Designing a minibinder against an alpha/beta fold hydrolase

A lone tryptophan sits in a loop of our target site, on an alpha/beta fold hydrolase from Pseudomonadota. The site also takes in a largely hydrophobic strand and two helical patches.

Here is the target: MKSKTTPFPNDRTSENASAMIARTFASPRHSTRYWEAGPTKGPLMIFLHGWPGVGLLWRAQIEAFASDGWHCIAPDMRGYGGSSTPDAPDAYALKEVVEDMVELHEHLGASPAVWVGHDLGSPVAGALATHHAKRSRAVVFVSVPYMPESFGLRSLVPLVNRKLYPATSIRTGNGTTTASI

And here is the starting binder, 68 residues long: SGEELLILVLPLEDGSTRIYIYNADKGELTEIDIAADDPDNPKITTNPKPDPPEEEILKLFAEIVRRN

In silico complex, binder last:
């Protein structure tokens, strides 16, 4: 019996959801609602939704990976779902969202995690892998080639861009320019 | 169509970094190996494999992580 695991979060779920548990973790600065499934001794996988979204969009992935022995976590990111929704625009700076995930990771026991980011969750995953490397076993970016300068893996952005958009197809205002790695 | 990418960034115990890039349009999986002592000279290998369904790529990535 094969489990289909699309890389994209969506709210379409199996009719028999895995034993997913809704939890809330609160610190003095932030309250995070999250979904949890799978063995708590399993390797940790944390799924970061984009904007707009909620953690439950990862239900199909959580069900598949939890049944395969992963300890799966999908938080509602700051401003969404059951998590804190401060009014001030500067409360949504990348550093605040990253700190929310650092606090959640500590709450979960701080074992190195696989961080899976989709859409605007990808910069958060990248910042965790760069500025909090000991918290990351690996990082996965789903569907978004946009990697802002704050992403922080020093040489990753040029390498990804060159492999995905071969140099012979780069256009400039002065014509086609060939580049190499 | 055209811009769906899945990227795994995997630090290895020897301090090197391995990056896998799946390009859904091409059905290609590219591996980039970045040595800790020579990070400006990555080794790049592209494997022209059968086009796996997108729904199986996260599972492939998870298996790669488990093996390393």
């Amino acid at each position: 019996m094969k489990s289909k695991t699309t890389p994209f979060p969506n709210d379409r779920t199996s009719e028999n959801a895995s034993a997913m548990i809704a939890r809330t973790f609160a610190s003095p600065r932030h309250s995070t609602r999250y979904w949890e499934a799978g063995p708590t001794k399993g390797p940790l996988m944390i799924f970061l939704h984009g904007w707009p979204g909620v953690g439950l969009l990862w239900r199909a992935q959580i069900e598949a990976f939890a049944s395969d022995g992963w300890h799966c976590i999908a938080p509602d990111m700051r401003g969404y779902g059951g998590s804190s929704t401060p009014d001030a625009p500067d409360a949504y700076a990348l550093k605040e969202v990253v700190e929310d995930m650092v606090e959640l990771h500590e709450h979960l026991g701080a074992s190195p995690a696989v961080w899976v980011g989709h859409d605007l969750g990808s910069p958060v995953a990248g910042a965790l892998a760069t500025h909090h490397a000991k918290r990351s076993r690996a990082v996965v970016f789903v569907s978004v080639p946009y990697m802002p300068e704050s992403f922080g893996l020093r040489s990753l952005v040029p390498l990804v861009n060159r492999k995905l958009y071969p140099a012979t197809s780069i256009r400039t205002g002065n014509g086609t320019t060939t580049a190499s790695i | 169509s055209g811009e769906e990418l899945l990227i795994l960034v995997l630090p290895l115990e020897d301090g090197s970094t391995r990056i896998y890039i799946y390009n859904a349009d091409k059905g290609e999986l590219t591996e980039i190996d970045i040595a800790a002592d020579d990070p400006d000279n990555p080794k790049i290998t592209t494997n022209p494999k059968p086009d796996p369904p997108e729904e199986e790529i996260l599972k492939l990535f998870a298996e790669i992580v488990r093996r390393n």

Every structure and every effect on binding here is a computed estimate, presumably a sensible one, and nothing has been measured.

At the outset, the binder's first strand pairs with the target's strand, binder L5, I7 and V9 making backbone hydrogen bonds to target S143, F141 and V139. The binder's helix lies across target F65, V140 and that tryptophan, W70, and its R66 forms a salt bridge with target D68. Each variant is built on, and compared with, the best design so far, which we call the template.

1. We begin with L6Y, P53S and E55L, which together are predicted to weaken binding greatly. In the template, strand residue L6 rests on target V142, while P53 in a loop and E55 in the helix have no lasting partner. The variant cannot be placed reliably on the target, and we cannot separate the three changes.

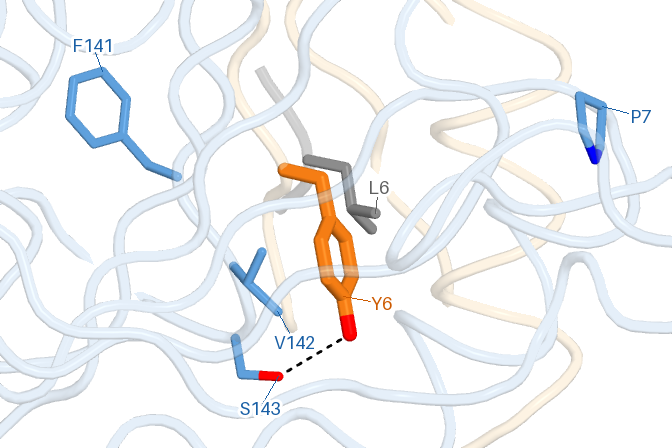
L6Y beside target P7, F141, V142 and S143, with the old side chain gray, the new one orange and target residues blue. Throughout, dashed lines are the polar contacts of just the one model drawn; only those that persist from model to model count as bonds in the text.

2. I44V, in the binder's fourth strand, is predicted to leave binding about the same. Isoleucine only grazes target K163; with the shorter valine, that touch goes and the pose shifts. The contact seems to matter little, and we keep the template.

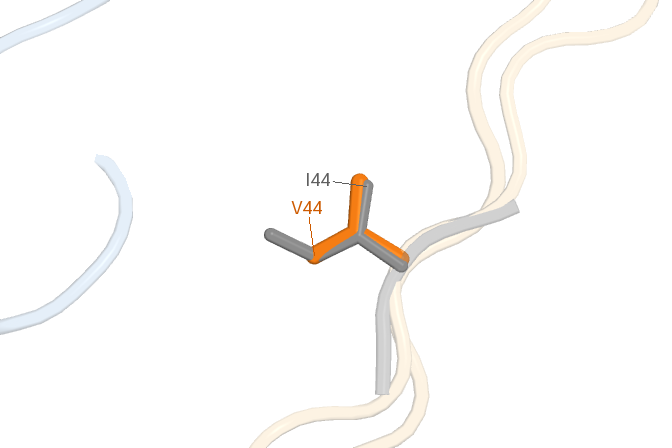
I44V, with the old binder laid onto the new pose and no target residue near enough to draw.

3. Combining L6Y, I19K and I44M is predicted to weaken binding sharply. The binder docks differently, though Y6 still meets target V142. Binder K19 lies on target V160 and binder M44 on target L153, where the isoleucines merely brushed target L156 and K163. A charge among hydrophobic side chains may be costly, but the lysine is not tested alone.

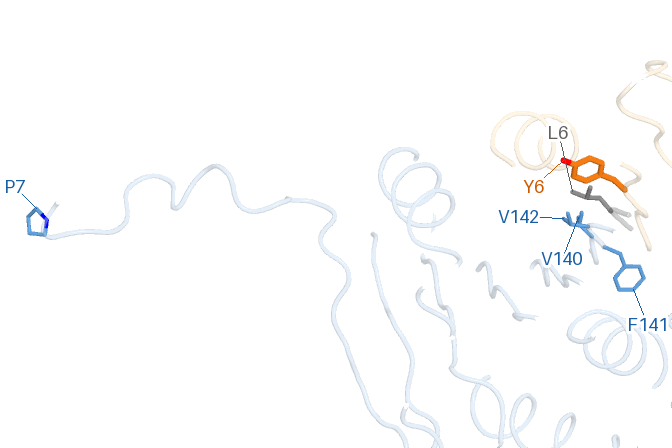
L6Y with target P7, V140, F141 and V142.

4. Next come L5N, L6I and R66N, a set predicted to weaken binding. Both strand positions keep their partners, but in the helix, N66 loses arginine's hold on target D68 and W70. The pose shifts, and binder L58 and A62 leave target F65. The lost salt bridge is a plausible cause, though not an isolated one.

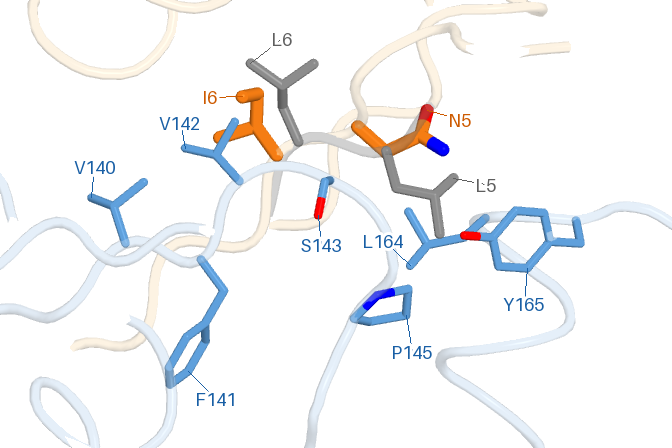
L5N and L6I among target V140 to S143, P145, L164 and Y165.

5. Three helix changes, E55Q, L58H and R66A, are predicted to weaken binding severely. They put a polar ring where leucine met target F65 and remove the side chain that paired with target D68. No dependable pose emerges, so we have no new contacts to inspect.

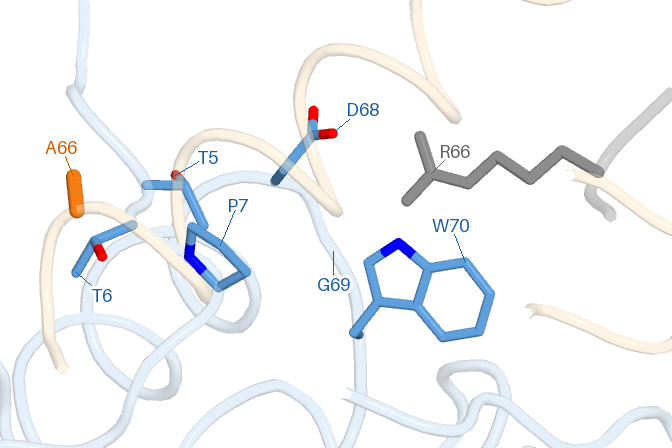
R66A laid onto the template's pose, near target D68, G69 and W70.

6. What about E55G alone? It is predicted to weaken binding greatly, leaving the binder's placement uncertain. Binder E55 has no stable target contact, so the contacts do not explain this.

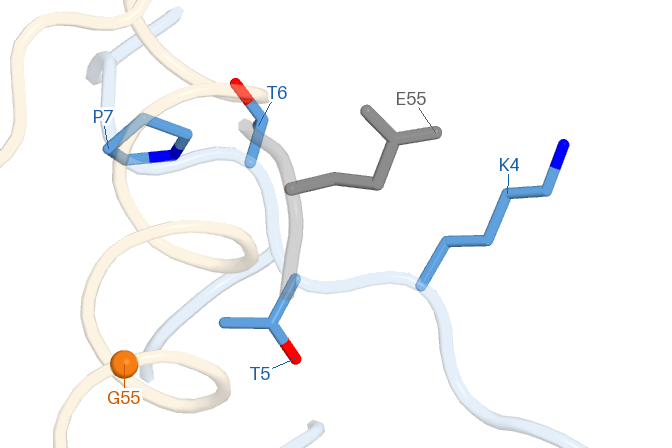
E55G laid onto the template's pose, with target K4, T5, T6 and P7.

7. Together, I44E, F61I and V65W are predicted to weaken binding. Binder E44 loses a faint touch on target K163, while binder I61 keeps target V140 and adds F65 and V116. Where valine met target R137, the tryptophan reaches target W58, H118, V142 and S143. But the pose shifts, taking binder L58 and A62 off target F65, and the new contacts apparently fail to compensate.

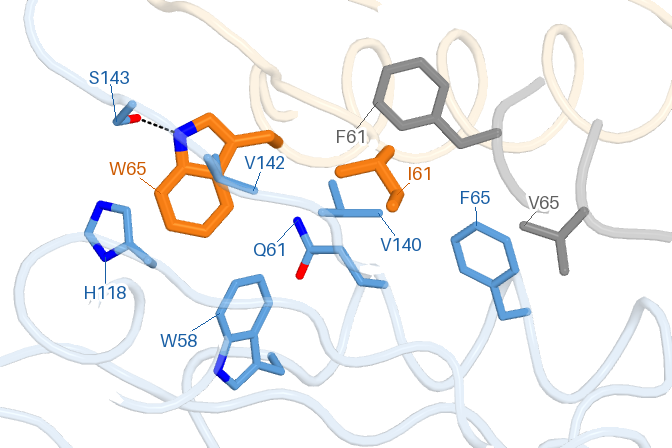
V65W and F61I near target W58, F65, H118 and V140, with the old binder laid onto the new pose.

8. The single change R66M is predicted to weaken binding by a wide margin, and no trustworthy pose remains. Methionine offers a long chain that could lie against target W70, but it cannot reproduce arginine's salt bridge and hydrogen bond to target D68. We can infer that those polar links help anchor the helix.

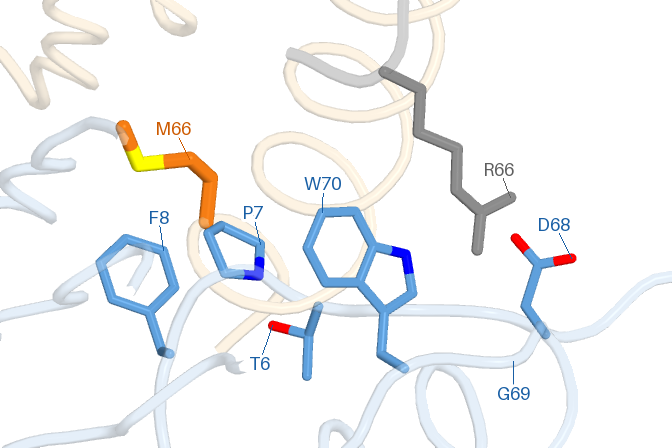
R66M laid onto the template's pose, beside target D68, G69 and W70.

9. N47D, in the fourth strand, is predicted to strengthen binding. Neither side chain holds a target contact, and binder L6 and T30 actually loosen from target V142 and K163. The added negative charge may act indirectly, but the contacts give no explanation. This variant becomes the template.

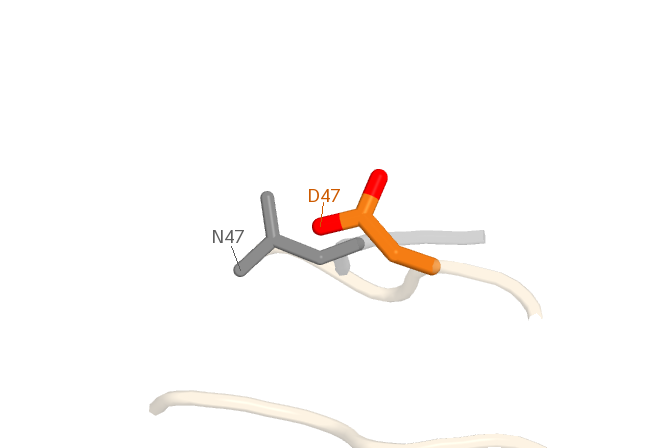
N47D, with no target residue close enough to draw.

10. Now take K49A, a loop change predicted to weaken binding. Neither lysine nor alanine engages the target here. Elsewhere, binder L6 regains target V142, but binder I19 and P42 come away from target L153 and L156, which suggests an indirect effect on that helical patch.

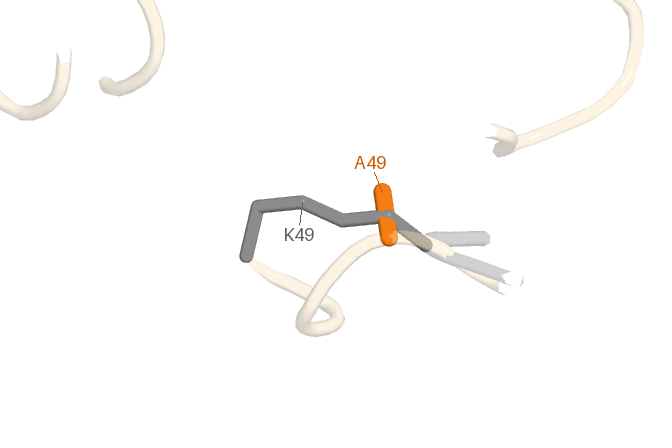
K49A, with no target residue in drawing range.

11. In another loop, D25N is predicted to weaken binding. The position has no steady partner before or after, and the return of binder L6 to target V142 hardly explains a loss. As with N47D, aspartate does better than asparagine, so overall charge may play a part.

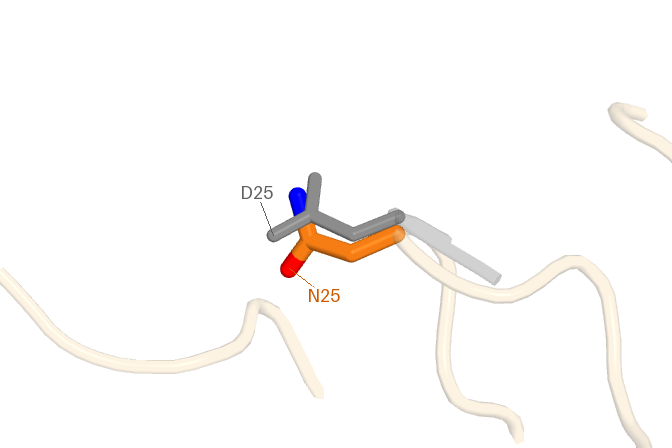
D25N, without any target residue near enough to show.

12. E55L, this time alone, is predicted to weaken binding substantially. Leucine, like glutamate, finds no regular partner, yet the binder moves: its V9, I19 and L58 lose their packing against target V139, L153 and F65, while its L60 takes up target A64 and F65. Since glycine and leucine both fare badly, something particular to glutamate, perhaps its charge, seems to matter.

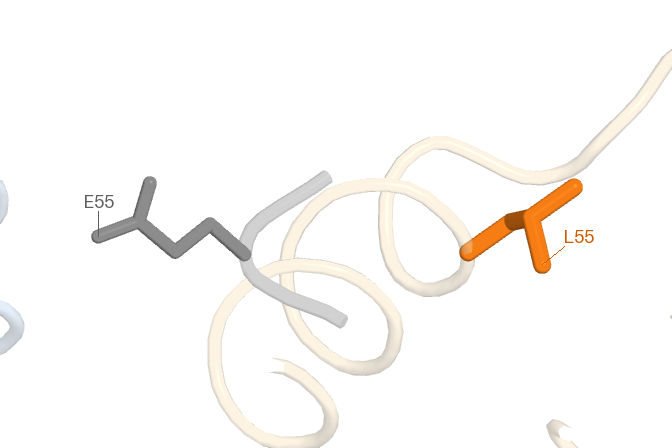
E55L, with the old binder laid onto the new pose and no target residue close enough to show.

13. In the second strand, I19T is predicted to weaken binding greatly. The template's isoleucine nestles against target L153, whereas the variant has no clear docking position. The smaller, more polar threonine probably serves that hydrophobic patch, or the binder's own core, less well.

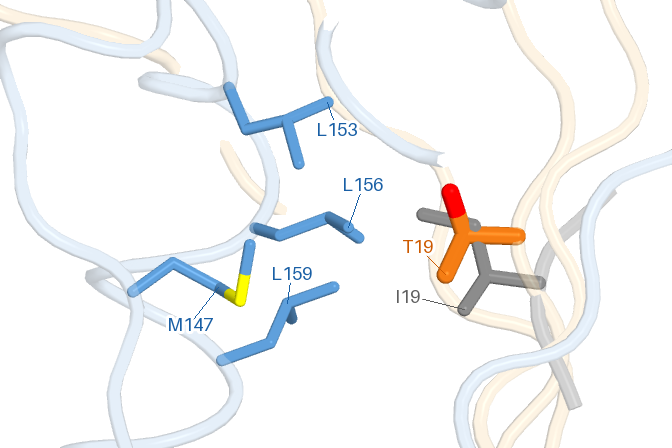
I19T with target M147, L153, L156 and L159.

14. The combination of L6Y, I44S and P52L is predicted to strengthen binding. Binder Y6 settles against target V142 and S143, which leucine only skimmed. Binder S44 still grazes target K163, and loop position 52 stays free of steady contact. A backbone hydrogen bond to target R137 appears at binder P11 and disappears at V65, while binder I19 and P42 leave target L153 and L156. Tyrosine's broad ring may cover the strand better, but it also features in two poor variants, so the credit stays shared. All three changes enter the template.

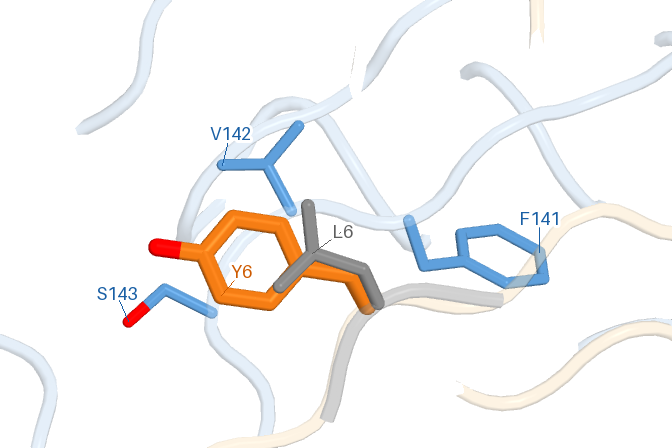
L6Y against target F141, V142 and S143.

15. S1M, V9L and I34S are jointly predicted to weaken binding sharply. Binder L9 keeps its backbone bond to target V139, but its side chain moves over to target F141. In the third strand, S34 gives up isoleucine's packing against target L156 and just brushes target L159. Position 1 remains unengaged, and the pose shifts. Extra bulk at 9 or lost hydrophobic surface at 34 could be responsible.

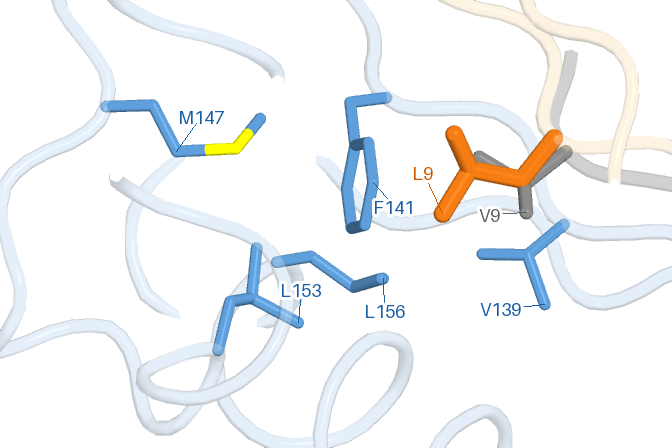
V9L among target V139, F141, M147, L153 and L156.

16. We turn to E3W, L5N and R66Y, which are predicted to weaken binding. In a shifted pose, loop position 3 trades target Y165 for V144 and P145. Binder N5 preserves the strand pairing and adds a hydrogen bond, but loses leucine's packing against target V144 and P145. Binder Y66 lets go of target D68 and W70 and scarcely reaches R137, which fits a need for arginine there.

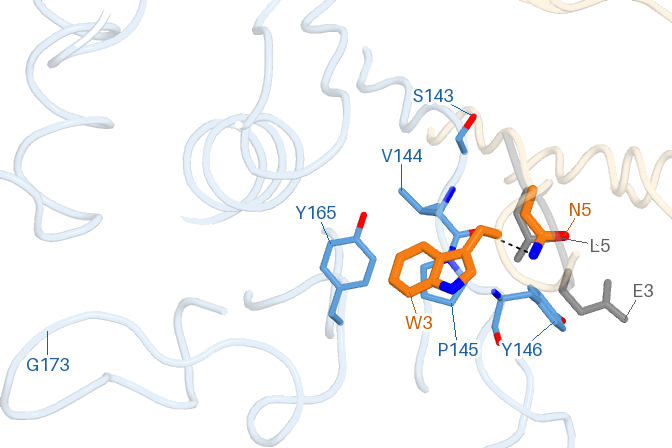
L5N and E3W with target S143 to Y146 and Y165.

17. Making S1M, K59S and L60K is predicted to weaken binding. The template's K59 lies along target F65, which the short serine hardly reaches, and binder positions 1 and 60 have no steady partner either way. The pose shifts, and binder I7 loses target M147. Lysine's hydrocarbon stem may be useful cover for the ring, though that change is not isolated.

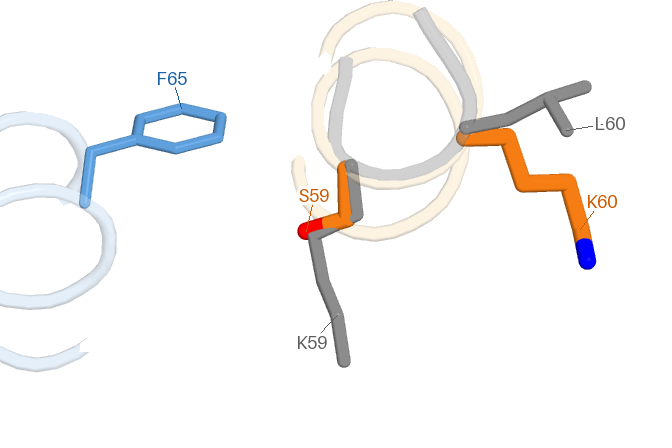
K59S and L60K beside target F65.

18. I19T, T30N and F61W, taken together, are predicted to weaken binding severely. In the template, I19 lightly touches target V160, T30 rests on target L164, and F61 on target V140. The variant yields no credible pose. I19T has already done harm alone and may suffice here, so we cannot judge the other two.

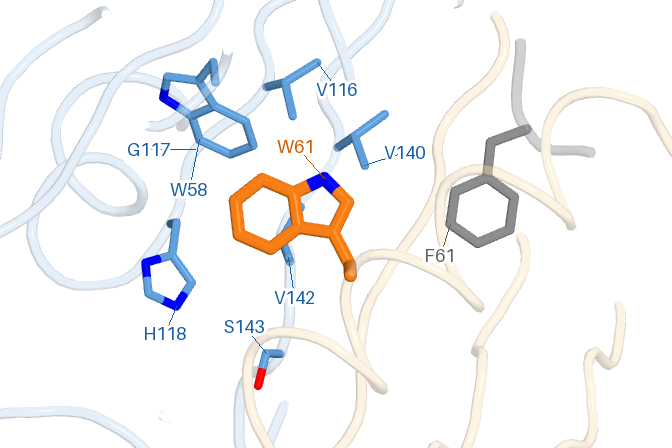
F61W laid onto the template's pose, near target W58, V116, H118 and V140.

The best design is therefore variant 14, which carries L6Y, I44S, N47D and P52L and is predicted to bind far more strongly than the starting binder.

Its sequence is: SGEELYILVLPLEDGSTRIYIYNADKGELTEIDIAADDPDNPKSTTDPKPDLPEEEILKLFAEIVRRN

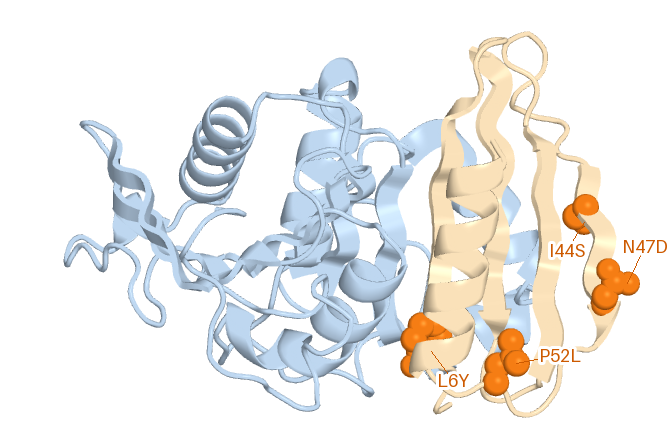
The whole final complex, with the target pale blue, the binder pale orange and the side chains that differ from the start as orange spheres.

So what does this target want? The predictions favor a binder strand that pairs with target V139 to V144, with hydrophobic side chains at binder L5, I7 and V9, and with Y6 acceptable alongside its companion changes. They favor a mostly aliphatic sheet face, where binder I21, T30, I32 and I34 cover target L164, V160 and L156. On the binder's helix, they favor L58, the stem of K59 and the small A62 around target F65, with binder F61 on target V140. Most of these preferences rest on modelled contacts or grouped changes. The clearest case is arginine at binder position 66, which pairs with target D68 while lying against W70.

The predictions also favor keeping binder I19, K49 and the acidic D25, D47 and E55, although these make little or no target contact in the final complex. They argue against replacing that arginine, against polar substitutions on the hydrophobic face, and against bulky additions that gain contacts while the helix slips from its seat on target F65.